# Meeting a Greasy Helical Surface: A Nanobody Against a PhiG-Domain Protein

## The site and the starting design

The target is a DAPG hydrolase PhiG domain-containing protein from a gammaproteobacterium, and the binder is a nanobody, a single antibody domain that reaches its target mostly through three loops. The site poses a familiar chemical problem. Most of it is built from helices that present leucine and phenylalanine side chains, with a tyrosine among them, while polar and charged groups are few and lie towards the edges. A binder must cover the greasy part with side chains of suitable size and still satisfy the few polar groups it meets.

Target sequence: MDLSKYKTPLSPLSASVTSSLSKEVVLMEFNDPSHSDEIVKLDILDGVYKDKKNSYFVKCTTLMQEVRPLMIDWWFAWHLPDSERYQLWHPLDHISSKLTQDRSNLNNDKERYIGINSYVEEYIGKKYSKLCISFLDPKEFGLGALDINTSTAICARVTDMETGVKIANLLHYVENNDIGSKMQSYFWLGNNLEHDNKLINSFLTYFSKIHFLKGLFINNKLAKDLLRHCYEEMNHLASFLPELYKDIGTSSNLDKSL

Starting nanobody sequence: DVQLVESGGGLVQPGGSLRLSCAASGDLLSLPVVGWYRQAPGKQRELVATIDLLGSTDYADSVKGRFTISRDNAKNTVYLQMNSLRPEDTAVYYCNAIRASRRRLFYDYWGQGTLVTVSS

Residues are numbered sequentially along each chain, not by an antibody numbering scheme. The structures and the shifts in binding described here all came from computation; none of them was observed in an experiment.

In the starting model, the nanobody's first loop placed Pro32 and Val33 against the target's Phe203, with Pro32 also meeting Tyr206 and Val33 meeting Leu199 and Ser202. From the framework, binder Tyr37 hydrogen-bonded to target Asn197. The second loop set Leu53 and Leu54 against target Tyr206. The long third loop did the most, with binder Ile98, Ala100, Leu105 and Phe106 all lying on the greasy surface and Arg104 beside target Glu162.

## The third loop at Arg102

The first round made one change to the starting design, R102N, in the third loop. With R102N, the association of this binder with the target was predicted to deteriorate, so the starting design remained the best design so far. Arg102 had rested against the target's Leu216. The model could not place Asn102 reliably, so its new contacts are unknown. One possible reason is polarity: asparagine is short and polar, and offers little to a leucine.

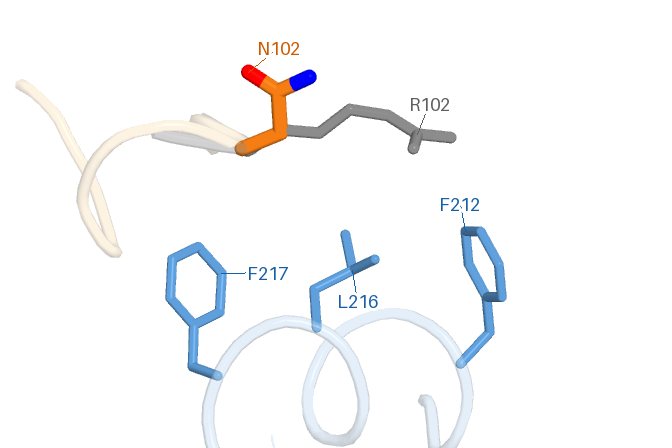
Close-up of R102N, with the old side chain in gray, the new one in orange, and the target's Phe212, Leu216 and Phe217 in blue. The close-ups each come from a single predicted structure, whose polar contacts are dashed; the text goes by what most predictions agree on, which may be fewer bonds.

## The first loop and position 100

The next round returned to the starting design and made two changes together, P32L in the first loop and A100P in the third. Against the target, the pair was predicted to make a worse binder, and it was not carried forward. Pro32 had covered target Phe203 and Tyr206, and Ala100 had also touched Phe203. Neither replacement could be positioned with confidence, so the contacts do not explain the decline. Nor can the blame be divided, since the two changes were made at once.

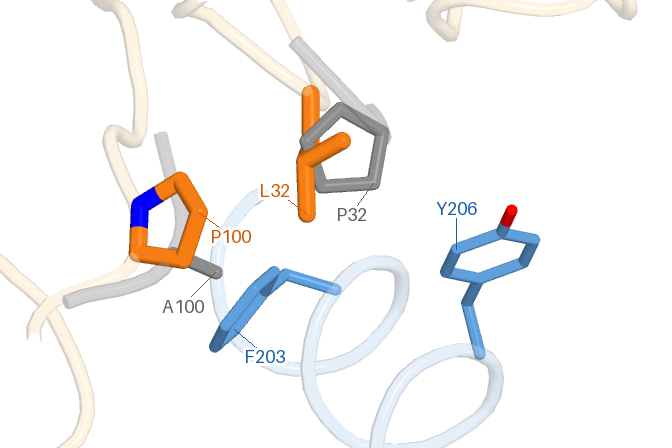
Close-up of P32L and A100P, with the target's Phe203 and Tyr206 drawn.

Another pair followed, again on the starting design: V33W in the first loop and A100H in the third. After these changes, the binder was predicted to bind more loosely, and the starting design stayed in place. Val33 had sat against target Leu199, Ser202 and Phe203, while Ala100 lay on Phe203. The model gave no dependable position for either new side chain. Tryptophan is far larger than valine, so crowding at position 33 is a possible reason, but the histidine may have contributed as much.

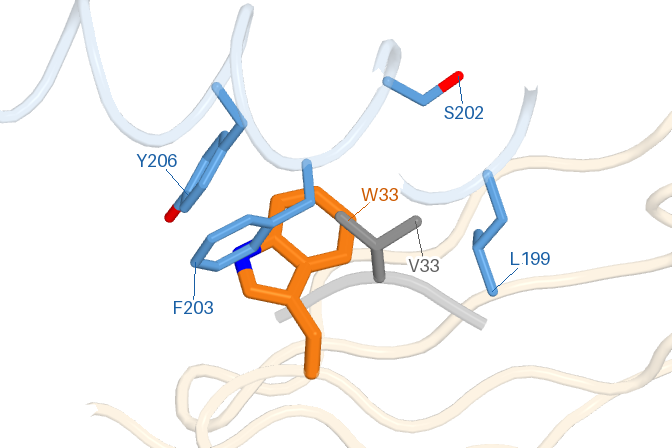
Close-up of V33W, with the target's Leu199, Ser202, Phe203 and Tyr206 drawn.

## The second loop and the polar edge

This round made L53G in the second loop and D108Q near the end of the third, both on the starting design. Introduce the two together and what you get is a predicted improvement in binding, and the pair became the best design so far. Leu53 had rested on target Tyr206, and Gly53, with no side chain to offer, kept only a faint touch there. Asp108 had held no steady contact with the target, while Gln108 came lightly against Asn197 and Ile200. Elsewhere, binder Arg104 now formed a salt bridge with target Glu162. Replacing a charged aspartate with a neutral glutamine may have suited this edge better, but the round does not show which change produced the gain.

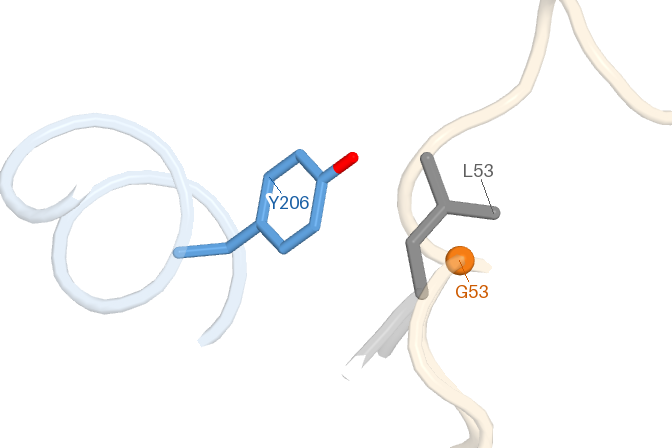
Close-up of L53G, with the target's Tyr206 drawn.

With Gly53 and Gln108 in place, the next change was R104T, in the third loop. With R104T, the association of this binder with the target was predicted to weaken, and Arg104 was kept. The arginine side chain had formed a salt bridge with target Glu162, hydrogen-bonded to that residue's backbone and lain against it. Thr104 still lay against Glu162 but made neither polar contact. The likely reason is charge: threonine has none with which to answer the glutamate.

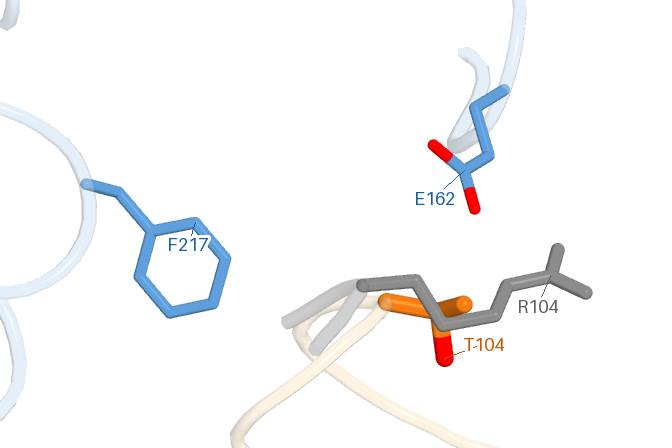
Close-up of R104T, with the target's Glu162 and Phe217 drawn.

## The tip of the third loop

The following round made A100F, a single change to the best design so far. Against the target, A100F was predicted to make a better binder, and it was carried forward. Ala100 had met only Phe203. Phe100 kept that contact and added target Phe207, Leu213, Leu216 and Phe217. The gain probably reflects size and greasiness, since a large aromatic ring can cover much more of this surface than a methyl group can.

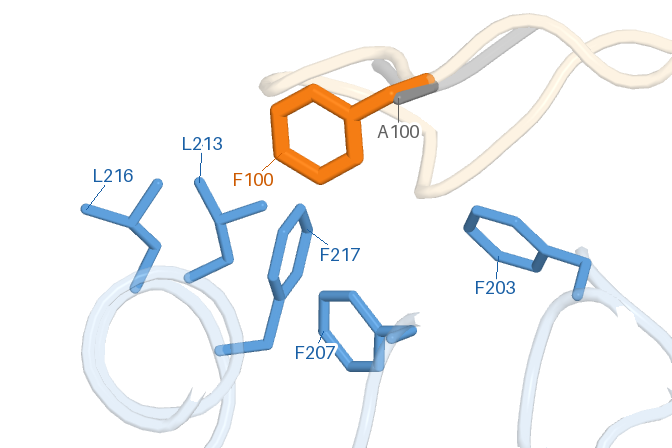
Close-up of A100F, with the target's Phe203, Phe207, Leu213, Leu216 and Phe217 drawn.

With Phe100 present, position 102 was changed again, this time by R102P. After R102P, the binder was predicted to bind about as before, so the arginine stayed. Arg102 had rested on target Leu216, whereas Pro102 made only slight contact with Phe217. The model appears to assign little value to the arginine's contact. Since proline is less polar than asparagine, this result is compatible with the earlier decline at the same position.

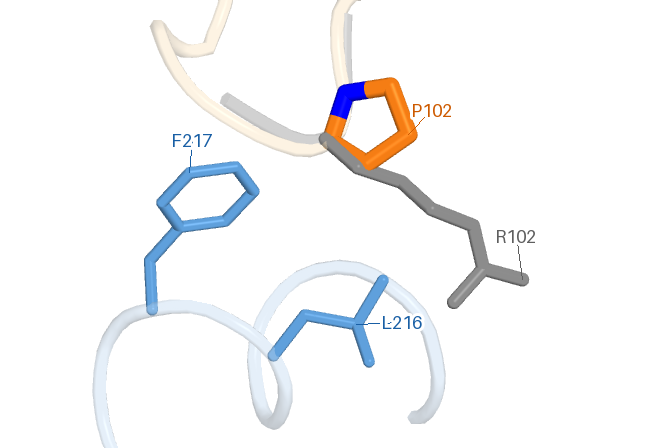
Close-up of R102P in the design carrying Phe100, with the target's Leu216 and Phe217 drawn.

The next round changed two greasy residues of the third loop at once, I98T and F106L. Introduce them and what you get is a steep predicted decline in binding, and neither was kept. Ile98 had covered target Leu199 and Phe203, while Phe106 had reached Thr163, Val165, Ile200 and Phe203. Neither new side chain could be placed with confidence. Threonine is more polar than isoleucine, and leucine lacks phenylalanine's ring, so either change could have weakened the greasy contact; the round cannot say how much each one cost.

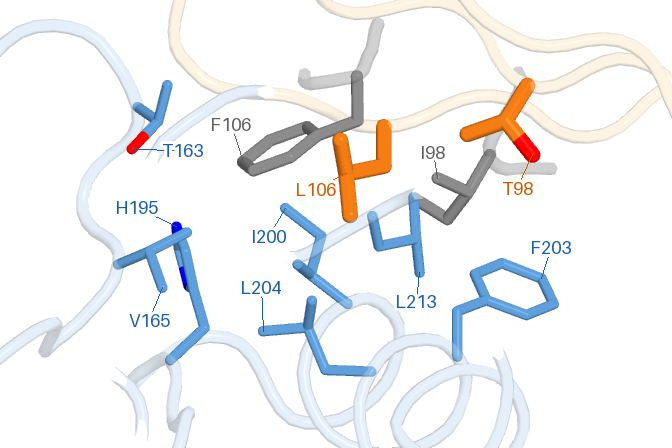
Close-up of I98T and F106L, with the target's Thr163, Val165, His195, Ile200, Phe203, Leu204 and Leu213 drawn.

Another double change paired T50S in the second loop with F100V in the third. With both in place, the association of this binder with the target was predicted to deteriorate, and the best design so far was unchanged. Thr50 had rested on target Leu199; Ser50 only grazed Leu199 and Ser202. Val100 kept the contact with Phe203 but lost the other four that Phe100 had made. Both replacements are smaller, which may explain the decline, though the two effects cannot be separated.

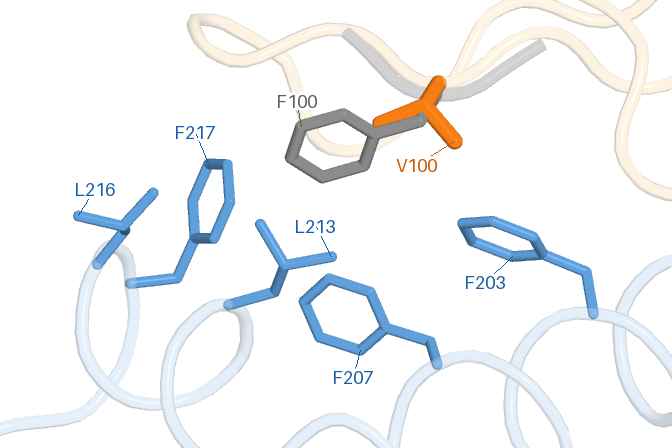
Close-up of F100V, with the target's Phe203, Phe207, Leu213, Leu216 and Phe217 drawn.

Position 100 was then changed alone, by F100P. Against the target, F100P was predicted to make a much worse binder, and Phe100 was retained. Pro100 still lay against target Phe203 but no longer met Phe207, Leu213, Leu216 or Phe217. The neighboring binder residue Leu105 also lost its contact with Phe203. The likely reason is the loss of a large aromatic side chain from a surface that it had covered broadly.

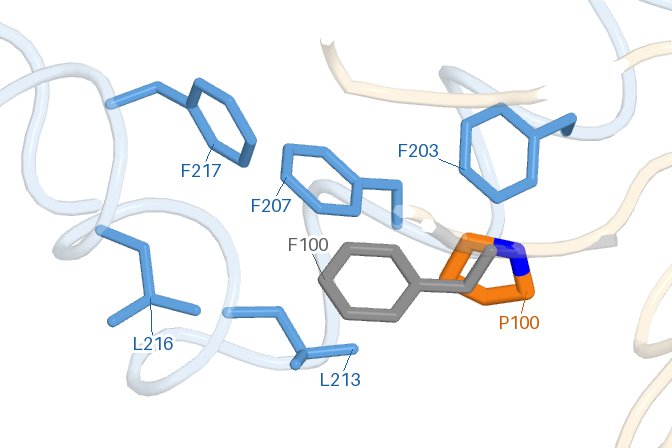
Close-up of F100P, with the target's Phe203, Phe207, Leu213, Leu216 and Phe217 drawn.

Next door, the change was S101A. After S101A, the binder was predicted to bind more loosely, and the serine stayed. Ser101 had made only marginal contact with target Phe217, and Ala101 did the same. The contacts therefore do not explain the decline.

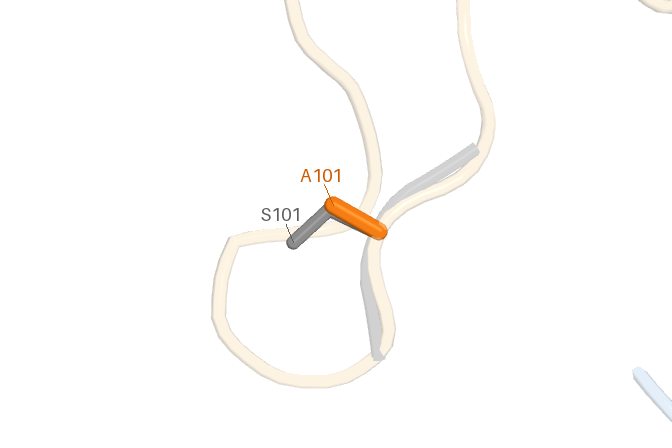
Close-up of S101A, where no target residue lies close enough to be drawn.

## The first loop beside Phe203

This round returned to the first loop with P32W, made on the design carrying Gly53, Phe100 and Gln108. Introduce P32W and what you get is a predicted improvement in binding, and Trp32 joined the best design so far. Pro32 had covered target Phe203 and Tyr206. Trp32 kept both and extended to Phe207, Ile210 and Leu213. Its large aromatic side chain probably suits this greasy, partly aromatic patch better than the compact proline did.

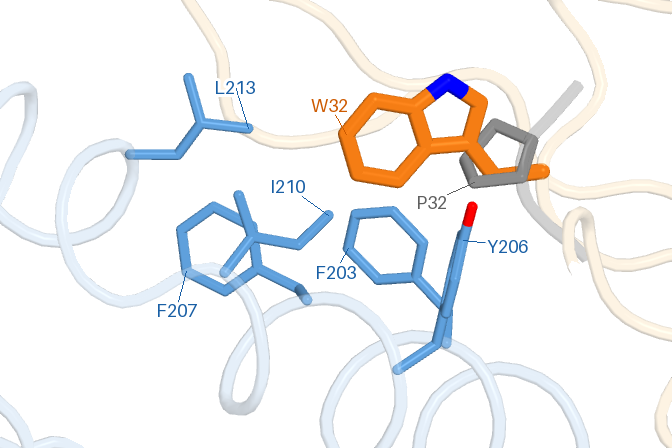
Close-up of P32W, with the target's Phe203, Tyr206, Phe207, Ile210 and Leu213 drawn.

## Arg102, Gly53 and Arg103 beside the new tryptophan

With Trp32 in place, R102P was made once more. With R102P, the association of this binder with the target was predicted to hold, and the arginine was kept. Arg102 and Pro102 alike made only slight contact with target Leu216 and Phe217. Binder Phe106 lost its contact with Val165, without a clear predicted cost. With so little contact on either side of the change, a small effect is unsurprising.

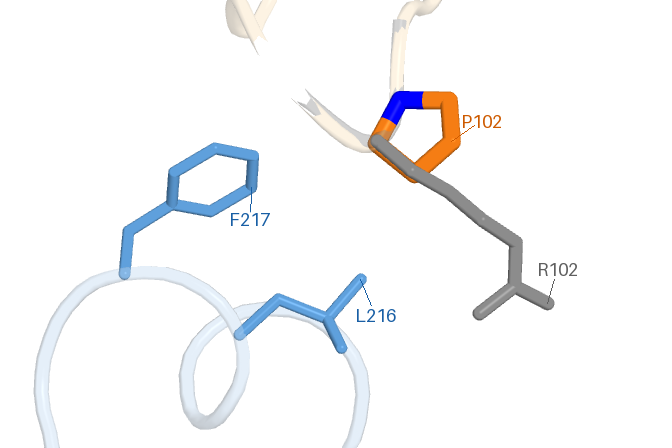
Close-up of R102P in the design carrying Trp32, with the target's Leu216 and Phe217 drawn.

The second loop was then revisited with G53L, which restored the original leucine. Against the target, G53L was predicted to make an essentially unchanged binder, and Gly53 stayed. The glycine had only brushed target Tyr206, and Leu53 rested on it more fully. That extra greasy contact seems to add little here, perhaps because Trp32 already covers the same tyrosine.

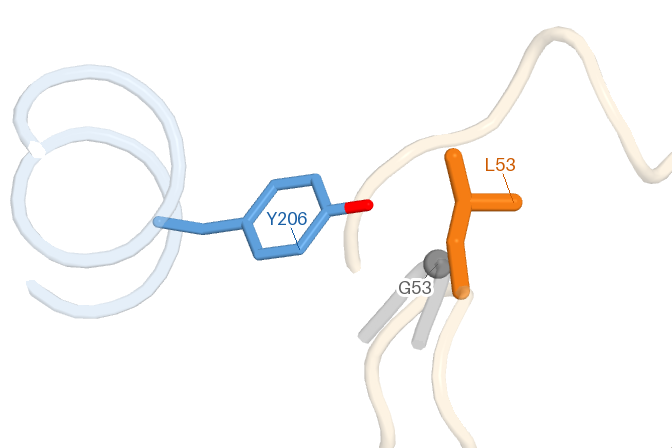
Close-up of G53L, with the target's Tyr206 drawn.

The next change was R103E, which reversed a charge in the third loop. After R103E, the binder was predicted to bind much as before, and Arg103 was kept. Both the arginine and the glutamate touched target Phe217 only marginally, and binder Phe106 again lost Val165. Since Phe217 is uncharged, the sign of the charge may matter little at this position.

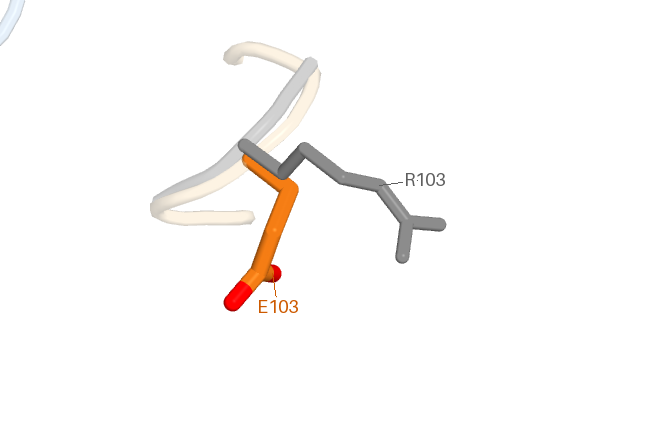
Close-up of R103E, where no target residue lies close enough to be drawn.

R102P and R103E were then combined on the same best design so far. Introduce both and what you get is no clear predicted shift in binding, so neither was carried forward. Position 102 still made slight contact with target Leu216 and Phe217, and position 103 with Phe217. The near-identical contacts fit the flat result.

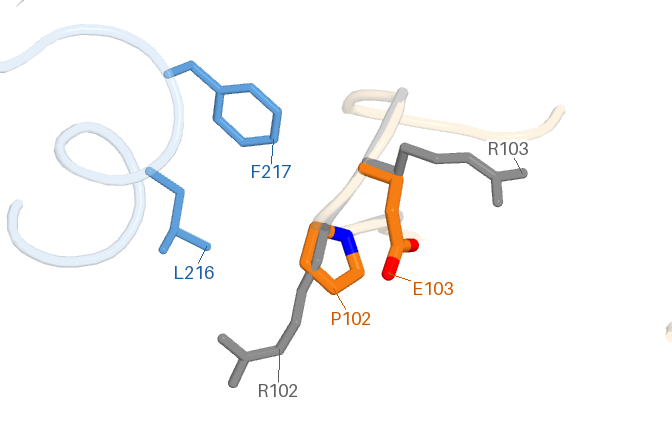
Close-up of R102P and R103E together, with the target's Leu216 and Phe217 drawn.

## The base of the third loop

The change here was N96P, where the third loop begins. With N96P, the association of this binder with the target was predicted to deteriorate sharply, and Asn96 was retained. The asparagine had rested against target Leu199, but the model could not place Pro96 reliably. Proline's ring restricts the backbone, so it may have disturbed the loop, though the contacts cannot confirm this.

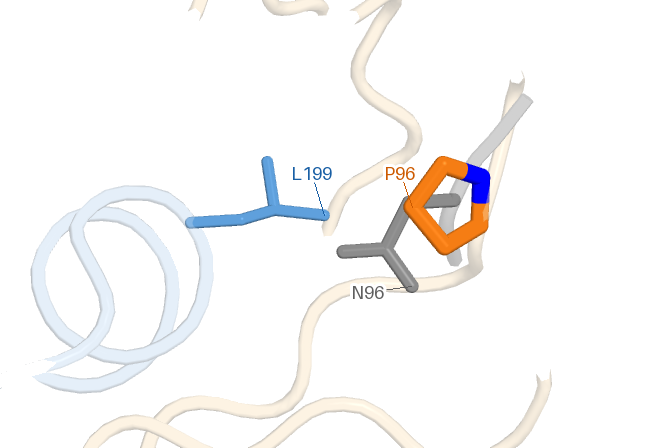
Close-up of N96P, with the variant laid onto the earlier design's pose and the target's Leu199 drawn.

## The finished interface

The overall best was the design carrying P32W, L53G, A100F and D108Q. It was predicted to bind far better than the starting nanobody, although confidence in its modelled interface is only moderate. In that model, binder Gln108 hydrogen-bonds to target Asn197, which Tyr37 also contacts, and Arg104 keeps its salt bridge with Glu162.

Final nanobody sequence: DVQLVESGGGLVQPGGSLRLSCAASGDLLSLWVVGWYRQAPGKQRELVATIDGLGSTDYADSVKGRFTISRDNAKNTVYLQMNSLRPEDTAVYYCNAIRFSRRRLFYQYWGQGTLVTVSS

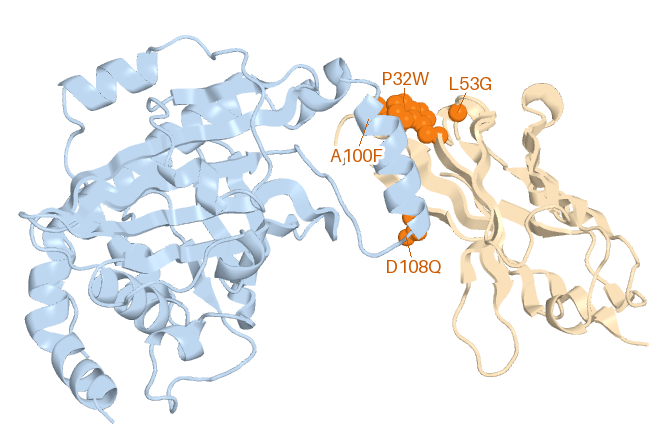
The whole final complex, with the target in pale blue, the binder in pale orange, and the side chains that differ from the start shown as orange spheres.

## What this target wants from a binder

The predictions favor large aromatic side chains at binder positions 32 and 100, where Trp32 and Phe100 spread over the target's Phe203, Phe207 and Leu213. At position 100, proline alone was costly; valine and histidine also fared poorly, but only alongside other changes. Leucine at position 32 was tried only with A100P, so its own effect remains open.

Around this center, the predictions favor keeping Ile98 and Phe106 greasy, though those two were tested only together. Val33 and Thr50 are also best left alone, with the same reservation, as each was changed only alongside position 100. Asn96 is better not replaced by proline, and Ser101 is worth keeping even though its contacts do not show why.

At the polar edge, position 104 calls for a positive charge to meet target Glu162. Gln108 is a reasonable partner for Asn197, but its benefit was never separated from that of L53G. Position 53 itself seems undemanding, since glycine and leucine came out about equal in the later design. Positions 102 and 103 also have latitude: proline was tolerated at 102 and glutamate at 103, but asparagine at 102 was not favored in the starting design.